# Designing a minibinder for a Bacillaceae EndoU domain-containing protein

The target is an EndoU domain-containing protein from Bacillaceae, possibly just one domain of it.

Target sequence: LVKETTKKVVKRTVKKATKGKGKANFVNIASKKRTKHILYGDKTGGGHLWPGTGNPNKTLFPKNWSAERVMHNVSDIATDPTLKWKRGRVVKSVQRYEVIGIRDGIKIKVITDGKDIITAFPIK

Starting binder sequence: MAEEFLKEILFVFGFFSEFDKELLRQLAARVIKILAEGNPKTLKEFFDEIAKKNPPYEPELMKLYFYVLRAYKRLKKEKQ

The predicted pose of the binder on its target:
Amino acid sequence: LVKETTKKVVKRTVKKATKGKGKANFVNIASKKRTKHILYGDKTGGGHLWPGTGNPNKTLFPKNWSAERVMHNVSDIATDPTLKWKRGRVVKSVQRYEVIGIRDGIKIKVITDGKDIITAFPIK
Amino acid sequence: MAEEFLKEILFVFGFFSEFDKELLRQLAARVIKILAEGNPKTLKEFFDEIAKKNPPYEPELMKLYFYVLRAYKRLKKEKQ
């Protein structure tokens, strides 16, 4: 019981410390290449910033999320110590991980190889 | 500032992760030195090295690296 209450307090402290407020607090840990992929797309896919690239199979972040807010929320999920990483696919001998978080009511999957954010997109 | 960030890492990751306490302390001390030098590439190389030596902790080490990188980038953004 005490352990559970302490976990709750720590979770709130982490959320406050990582939560961005305004432009000055937006942080993006993804590389420029992966940022372009996630937001605007490239030959391999991506393109999740509204209004998208015309591919109906691609989910889109909310219209009112700026590019900076998208990458901040993606980065916040990737750096959240309370979220567990699941092993995903192995791609070119590199183990990838998946982490799912909710920010402002939007469920987001982030895929990483531990060196960079590979991609991220809203899910149901 | 650095010491407070170190305590935050130890408190949060010590509670939510399966890190050995002694390993976490060693990591935190080294992270502070690397952040004082201001080179995020050195930070990544350090975490990659430790992850290879401690395979059971690899995902948590990657997450800690991202957490520290985020804090570093936040501090640098204040210059703009």

Every structure and every verdict on binding here comes from computation, not measurement.

## Helix 4 and the target surface around Trp85

What does Phe66→Trp do in the binder's helix 4?

Prediction: Computed binding falls far below that of the starting design, which remains the current lead. Phe66 nestles among target Ile29, Ala78, Trp85, Thr112 and Gly114 to Asp116. With tryptophan, the binder has no reliable placement, suggesting that the larger ring does not fit.

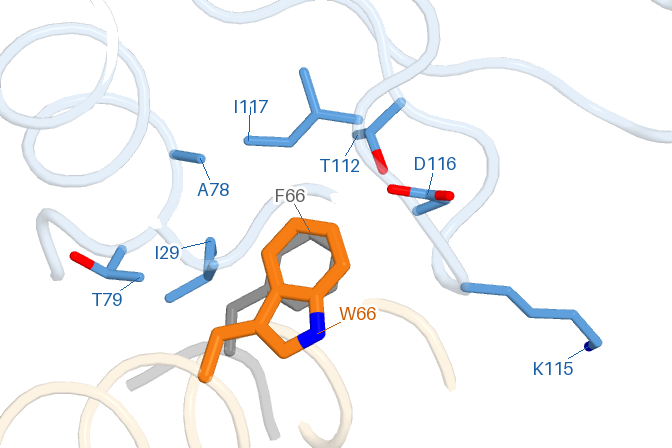
Phe66→Trp near target Ile29, Thr112 and Lys115, with the old side chain gray, the new one orange and target residues blue. Here and below, any dashes link polar atoms that lie close in one sampled model; only those that persist from model to model count as bonds in the text.

How do Glu8→Arg, Pro59→Lys, Lys63→Glu and Tyr67→Gln fare together?

Prediction: The variant underperforms badly in silico and cannot be placed with confidence. In the current lead, Lys63 hydrogen-bonds to the backbone of target Leu83, Tyr67 lies against target Thr79 and Pro81, and Pro59 meets target Tyr97. Glutamate cannot donate that hydrogen bond and glutamine lacks the ring, though neither is tested alone.

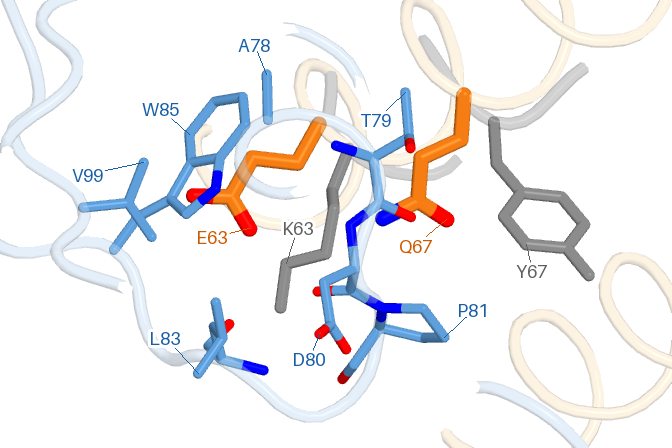
Lys63→Glu and Tyr67→Gln laid onto the earlier pose, near target Thr79, Pro81, Leu83 and Trp85.

What follows from Glu8→Val, Phe13→Glu, Lys63→Arg and Arg70→Met?

Prediction: This is expected to be a weaker binder. Met70 stays against target Val27, Ile29 and Thr79 but, being neutral, gives up the salt bridge to target Asp76. The pose shifts, and binder positions 12 and 13 both leave target Pro81. Arg63 adds a backbone hydrogen bond to target Asp80, apparently too little to compensate.

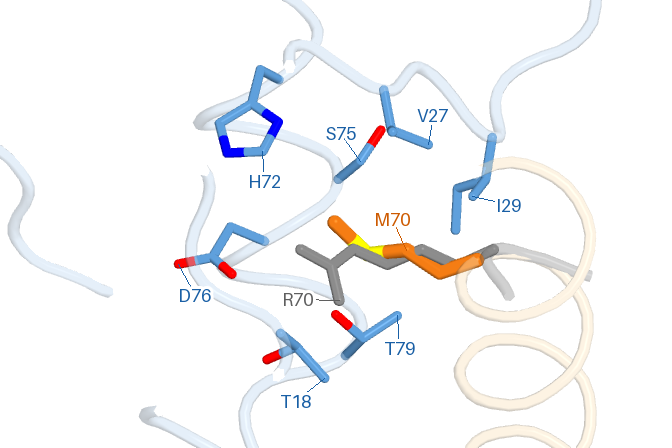
Arg70→Met beside target Val27, Ile29, Asp76 and Thr79.

What happens with Phe16→Ala, Phe66→Ile, Lys73→Glu and Arg74→Gln?

Prediction: The set is predicted to be very damaging, leaving no dependable pose. Alanine removes the ring that covered target Val10, Lys11 and Thr82, and isoleucine branches close to the backbone at position 66. The other mutations strip positive charge from beside target Val27 to Ile29. Any of these could contribute.

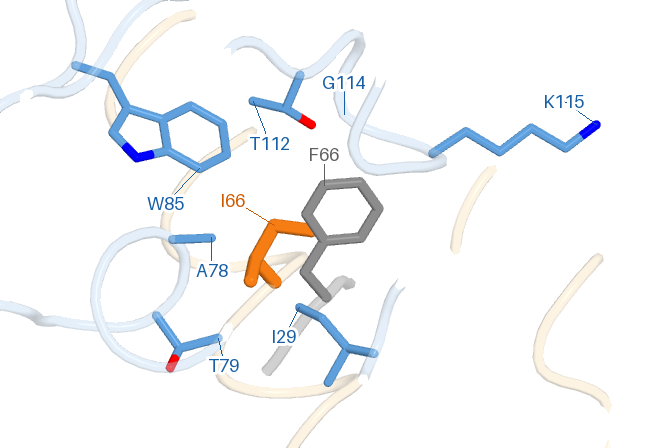
Phe66→Ile among target Ile29, Ala78, Trp85 and Lys115.

## Where helices 1 and 4 meet the target

Where do Phe15→Tyr, Tyr65→His, Leu69→Met and Glu78→Ile take the design?

Prediction: Computed binding goes down. In helix 1, Phe15 rested on target Thr6, Lys7 and Val10, while in helix 4, Leu69 touched target Ile29. None of the new side chains keeps a lasting contact, so lost packing is a plausible cause.

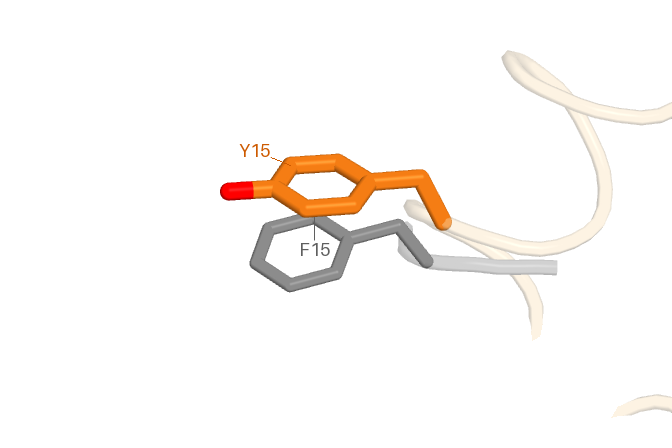
Phe15→Tyr, with the old binder laid onto the new pose and no target residue near enough to draw.

What is the effect of Phe66→Leu alone?

Prediction: It outperforms the starting design in silico and becomes the current lead. Leu66 keeps target Ile29, Trp85, Gly114 and Lys115 while releasing Ala78, Thr112 and Asp116. Nearby, binder Lys63 gains target Thr79, although binder Phe11, Leu69 and Lys73 lose some packing. A smaller hydrophobic side chain may let the helix settle more comfortably, even while touching less.

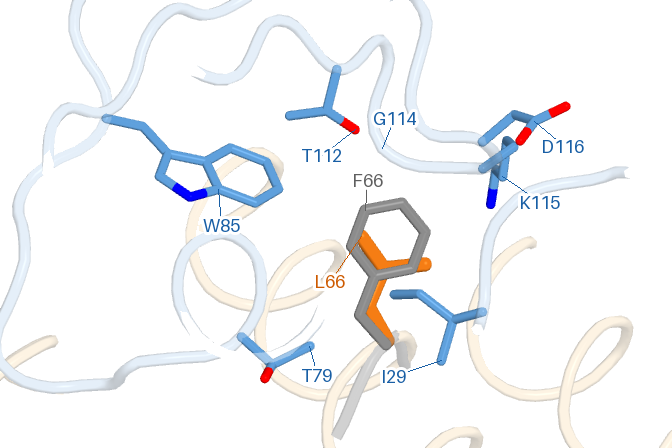
Phe66→Leu among target Ile29, Trp85, Gly114 and Lys115.

How does the current lead respond to Phe16→Tyr, Asp48→Ala, Lys63→Arg and Arg74→Lys?

Prediction: The variant is expected to bind more weakly. Tyr16 and Lys74 keep their predecessors' contacts, whereas Ala48, in helix 3, forfeits a salt bridge to target Lys115. Arg63 trades target Thr79 for Pro81 and adds a backbone hydrogen bond to Asp80. Binder Val12 also slips off target Val10, so no single cause stands out.

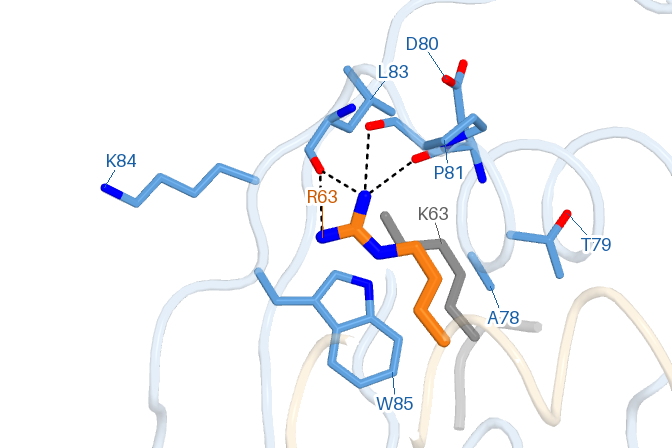
Lys63→Arg near target Thr79, Asp80, Leu83 and Trp85.

What about Glu8→Asp, Phe11→Tyr, Lys63→Gln and Arg74→Lys?

Prediction: These conservative-looking mutations underperform in silico. The shorter Asp8 loses salt bridges to target Arg12 and Lys16, and Tyr11 leaves target Val9. Gln63 hydrogen-bonds to the target backbone but no longer touches Thr79. The pose moves and binder Val12, Phe13 and Phe15 shed contacts, which points to a loosened helix 1.

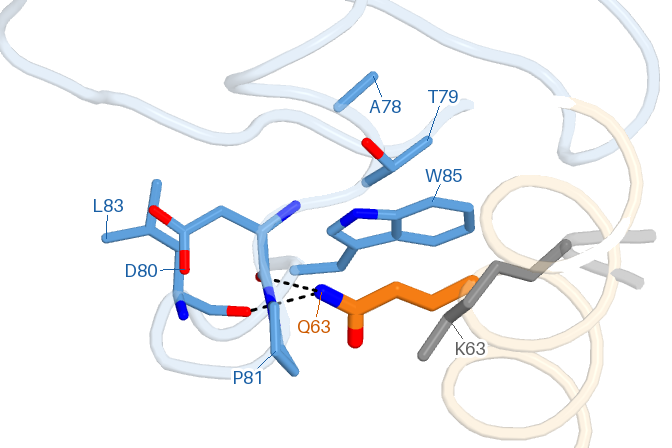
Lys63→Gln near target Asp80, Leu83 and Trp85.

## The target surface from Asp76 to Lys115

What comes of Met1→Ser, Leu27→Ile, Lys44→Leu and Arg70→Lys?

Prediction: Computed binding goes up, and all four mutations are carried into the current lead. Lys70 preserves the salt bridge to target Asp76, adds a hydrogen bond to Thr79 and reaches Val27. Leu44 packs against target Lys115, where the old lysine offered only a like charge. Both are plausible contributors, though neither is isolated. Binder Ser1 and Ile27 make no sustained target contact.

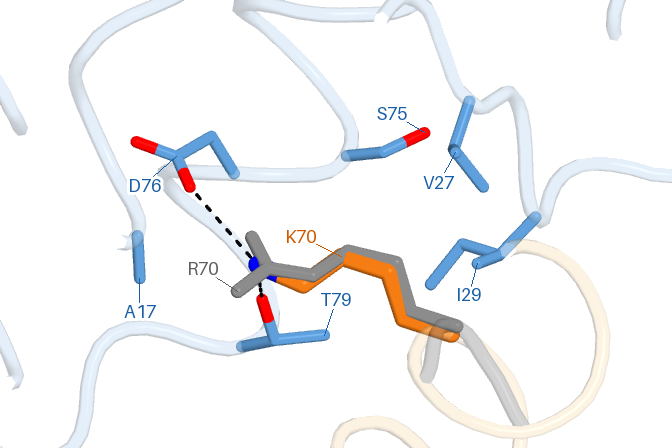
Arg70→Lys beside target Val27, Ile29, Asp76 and Thr79.

How do Phe13→Tyr, Leu44→Met, Lys63→Arg and Leu66→Ala compare?

Prediction: A much weaker binder is expected. Tyr13 and Met44 keep their partners, and Arg63 again swaps target Thr79 for Pro81. The conspicuous change is Ala66, which only grazes target Ile29 and no longer reaches Trp85, Gly114 or Lys115. A methyl group probably leaves this site underfilled.

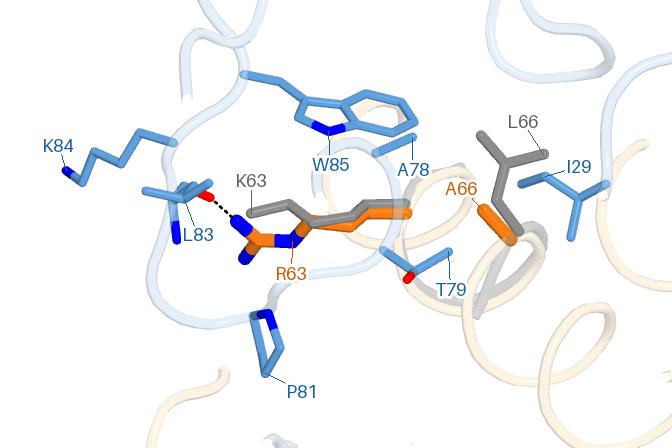
Lys63→Arg and Leu66→Ala near target Ile29, Pro81, Leu83 and Trp85.

What results from Glu58→Val, Pro59→Glu, Lys63→Glu and Leu66→Val?

Prediction: Computed binding drops steeply, and no trustworthy pose emerges. Valine is shorter than the leucine that reached target Trp85, while Glu59 puts a charge where proline met target Tyr97. Glu63 again removes the hydrogen-bond donor for the backbone of target Leu83. With no pose to inspect, these remain possible causes.

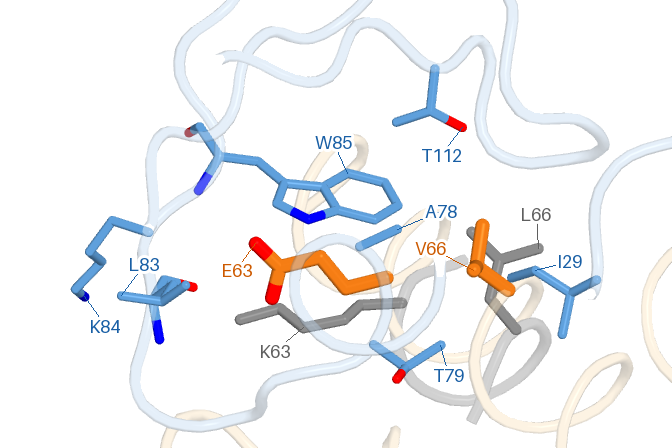
Lys63→Glu and Leu66→Val laid onto the earlier pose, near target Ile29, Leu83 and Trp85.

What do Phe16→Asn, Leu44→Phe, Pro55→Gln and Lys70→Ile do?

Prediction: Together they are predicted to be damaging. Small, polar Asn16 abandons target Val10, Pro81 and Thr82. Ile70 retains nonpolar packing but can form neither the salt bridge to target Asp76 nor the hydrogen bond to Thr79. Binder Arg74 takes over pairing with Asp76, so the loss at position 16 may matter at least as much.

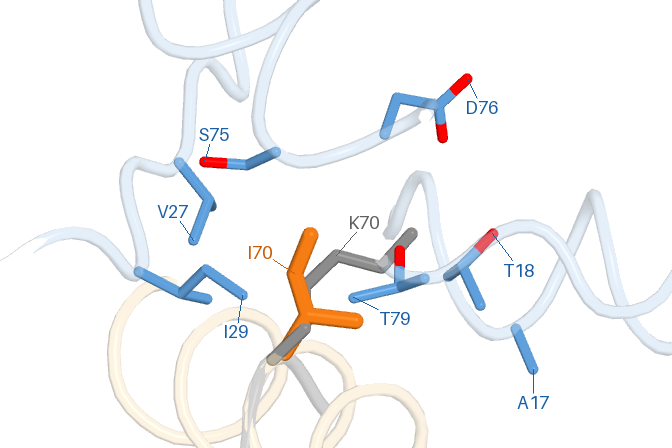
Lys70→Ile beside target Val27, Ile29, Asp76 and Thr79.

What is the outcome of Glu8→Asp, Phe13→Asn, Lys63→Arg and Leu66→Phe?

Prediction: The variant underperforms the current lead in silico. Phe66 recovers its broad footprint, including target Ala78, Thr112 and Asp116, and Asn13 still touches target Pro81. However, the pose shifts and binder Phe11, Val12 and Phe15 lose their usual partners at target Val10, Pro81 and Thr6, respectively. The result agrees with the earlier preference for leucine at 66, without isolating it.

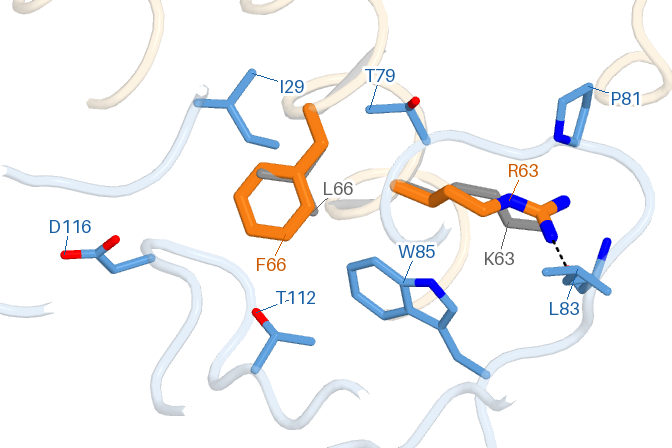
Leu66→Phe and Lys63→Arg near target Ile29, Leu83 and Trp85, with the old binder laid onto the new pose.

## Around the edges of the interface

How does a variant with Val12→Tyr, Pro59→Leu, Lys73→Ser and Lys77→Leu perform?

Prediction: It is expected to bind less well. Ser73 and Leu77 lose the lysines' hydrogen bonds to the target backbone at Asn28, Lys23 and Phe26. In the shifted pose, Tyr12 misses target Pro81, and binder Phe16 leaves target Val10 and Thr82. New packing between Leu59 and target Trp85 seemingly cannot offset these losses.

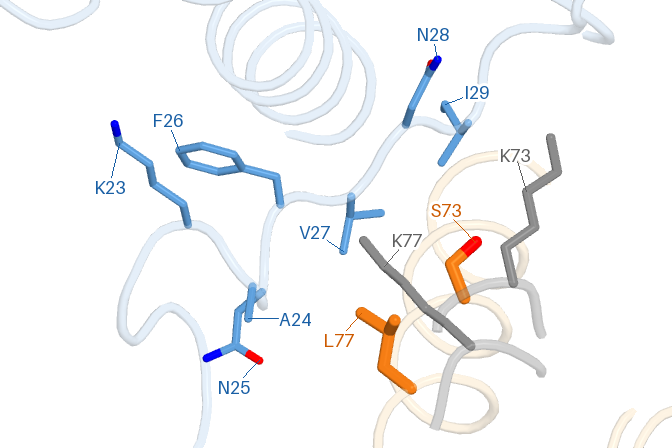
Lys77→Leu and Lys73→Ser along target Lys23 to Ile29.

What happens under Phe11→Met, Leu44→Thr, Asp48→Phe and Tyr65→Trp?

Prediction: Computed binding goes down sharply. Met11 holds target Val10 and adds Thr13. Around target Lys115, Thr44 loses contact, Phe48 replaces the salt bridge with packing, and binder Leu66 lets go. Crowding by the new rings is conceivable, but the contacts do not explain so large a drop.

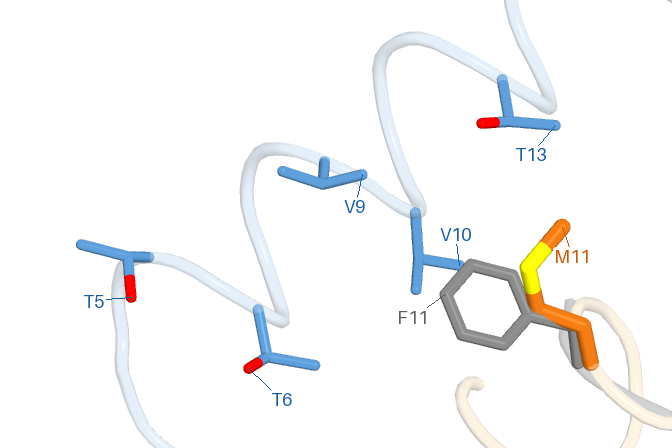
Phe11→Met facing target Thr6, Val9, Val10 and Thr13.

What does Asp48→Ser do by itself?

Prediction: It is predicted to be tolerated, with about the same result, and the current lead keeps Asp48. Serine only brushes target Lys115, so the salt bridge appears dispensable, perhaps because water competes for it. Its loss is therefore unlikely to explain the earlier declines with Ala48 or Phe48 by itself.

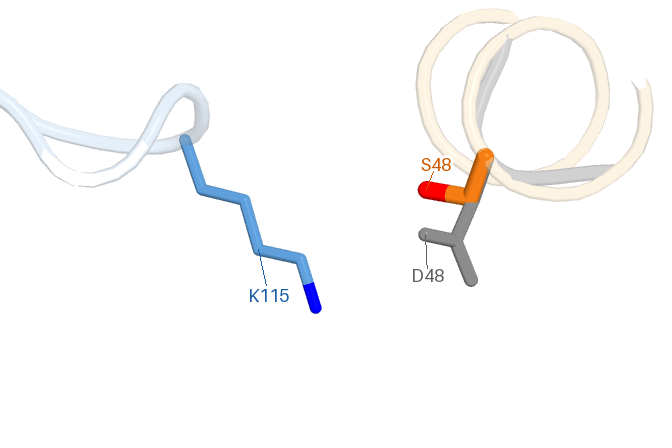
Asp48→Ser near target Lys115, with the old binder laid onto the new pose.

How do Leu44→Gly, Lys63→Phe, Lys73→Glu and Lys77→Asp fare?

Prediction: The variant falls far behind in silico. Phe63 spreads over target Thr79 to Pro81 and Trp85 but cannot hydrogen-bond to Leu83. Glu73 and Asp77 likewise lose their bonds to the target backbone, whose carbonyl oxygens would suit a donor better than an acid. Gly44 leaves target Lys115 and may also destabilize helix 3.

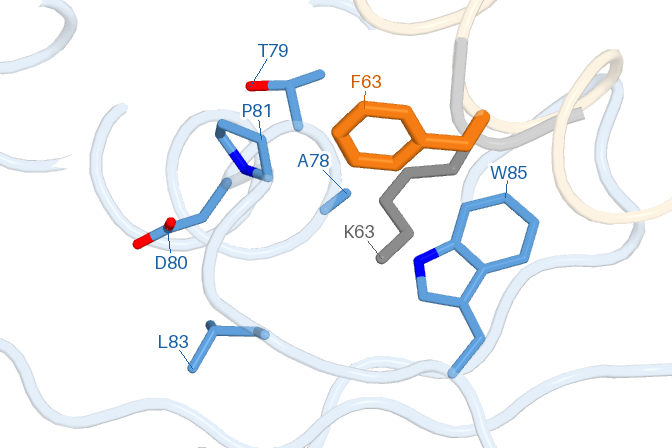
Lys63→Phe near target Thr79, Pro81, Leu83 and Trp85.

What is the effect of Phe15→Lys alone?

Prediction: Computed binding is essentially unchanged, and the current lead retains Phe15. Lysine still lies against target Thr6 and Val10, presumably through its hydrocarbon stem, and gives up only Lys7. This position does not seem to need an aromatic ring.

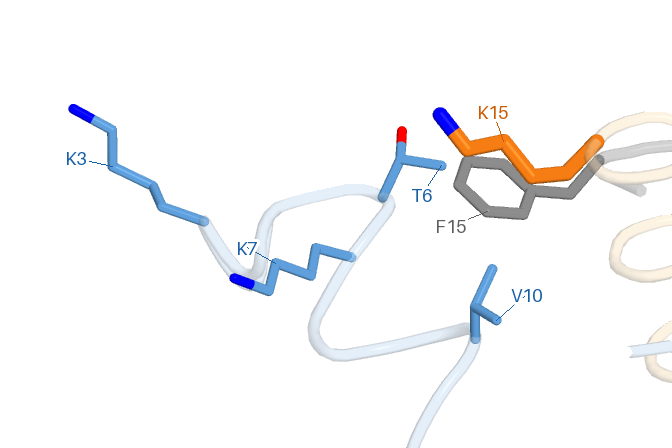
Phe15→Lys beside target Thr6, Lys7 and Val10.

What follows from Phe16→Tyr, Phe19→Ile, Leu44→Gln and Lys73→Leu?

Prediction: The combination is predicted to be advantageous and becomes the current lead. Leu73 exchanges a backbone hydrogen bond to target Asn28 for packing on Val27 and Ile29, a natural match for leucine. Tyr16 keeps target Val10, Pro81 and Thr82, Gln44 only skims Lys115, and Ile19 has no regular target contact. Leu73 is a plausible source of the gain, especially as Tyr16 also appeared in a losing variant, but it is not tested alone.

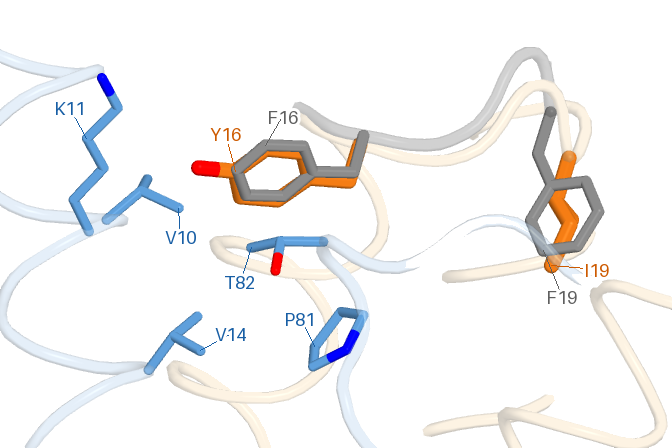
Phe16→Tyr and Phe19→Ile, with target Val10, Pro81 and Thr82.

## What the predictions favor

That last variant is the best overall, with a confidently modelled interface and far better computed binding than the start. It carries Met1→Ser, Phe16→Tyr, Phe19→Ile, Leu27→Ile, Lys44→Gln, Phe66→Leu, Arg70→Lys and Lys73→Leu.

Final binder sequence: SAEEFLKEILFVFGFYSEIDKELLRQIAARVIKILAEGNPKTLQEFFDEIAKKNPPYEPELMKLYLYVLKAYLRLKKEKQ

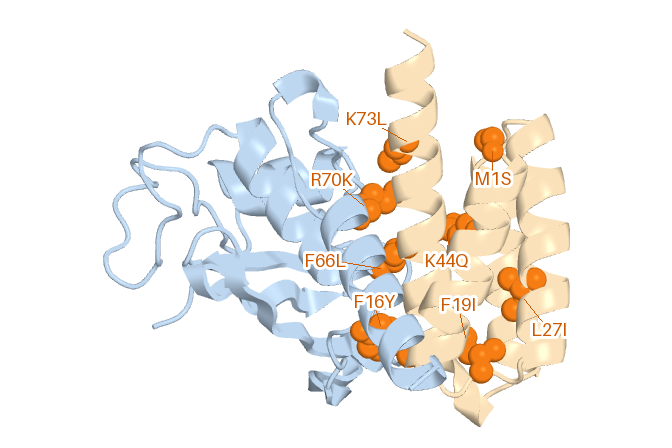
The final complex, with the target pale blue, the binder pale orange and side chains that differ from the start as orange spheres.

The predictions favor a binder anchored by helix 4. The clearest preference is for a medium-sized hydrophobic side chain at position 66, between target Ile29, Trp85 and Lys115. Leucine beats phenylalanine, tryptophan does very poorly, and alanine, valine and isoleucine appear only in heavily losing combinations.

Other preferences rest on grouped mutations and are less certain. The best design has Lys63 and Lys77 hydrogen-bonding to the target backbone and Lys70 pairing with target Asp76. Every variant replacing Lys63 loses, even with arginine. Tyr67 covers target Thr79 and Pro81, while Leu73 suits target Val27 and Ile29.

In helix 1, the predictions favor nonpolar packing by Phe11, Val12, Phe13 and an aromatic residue at 16, across the target patch formed by Val10 and Pro81. Binder positions 15 and 48 each accept a quite different side chain, and 44 need not be hydrophobic.

The changes that the predictions argue against are overfilling or emptying position 66, shrinking 16, removing the positive charge at 70, and placing acidic side chains at 63, 73 or 77.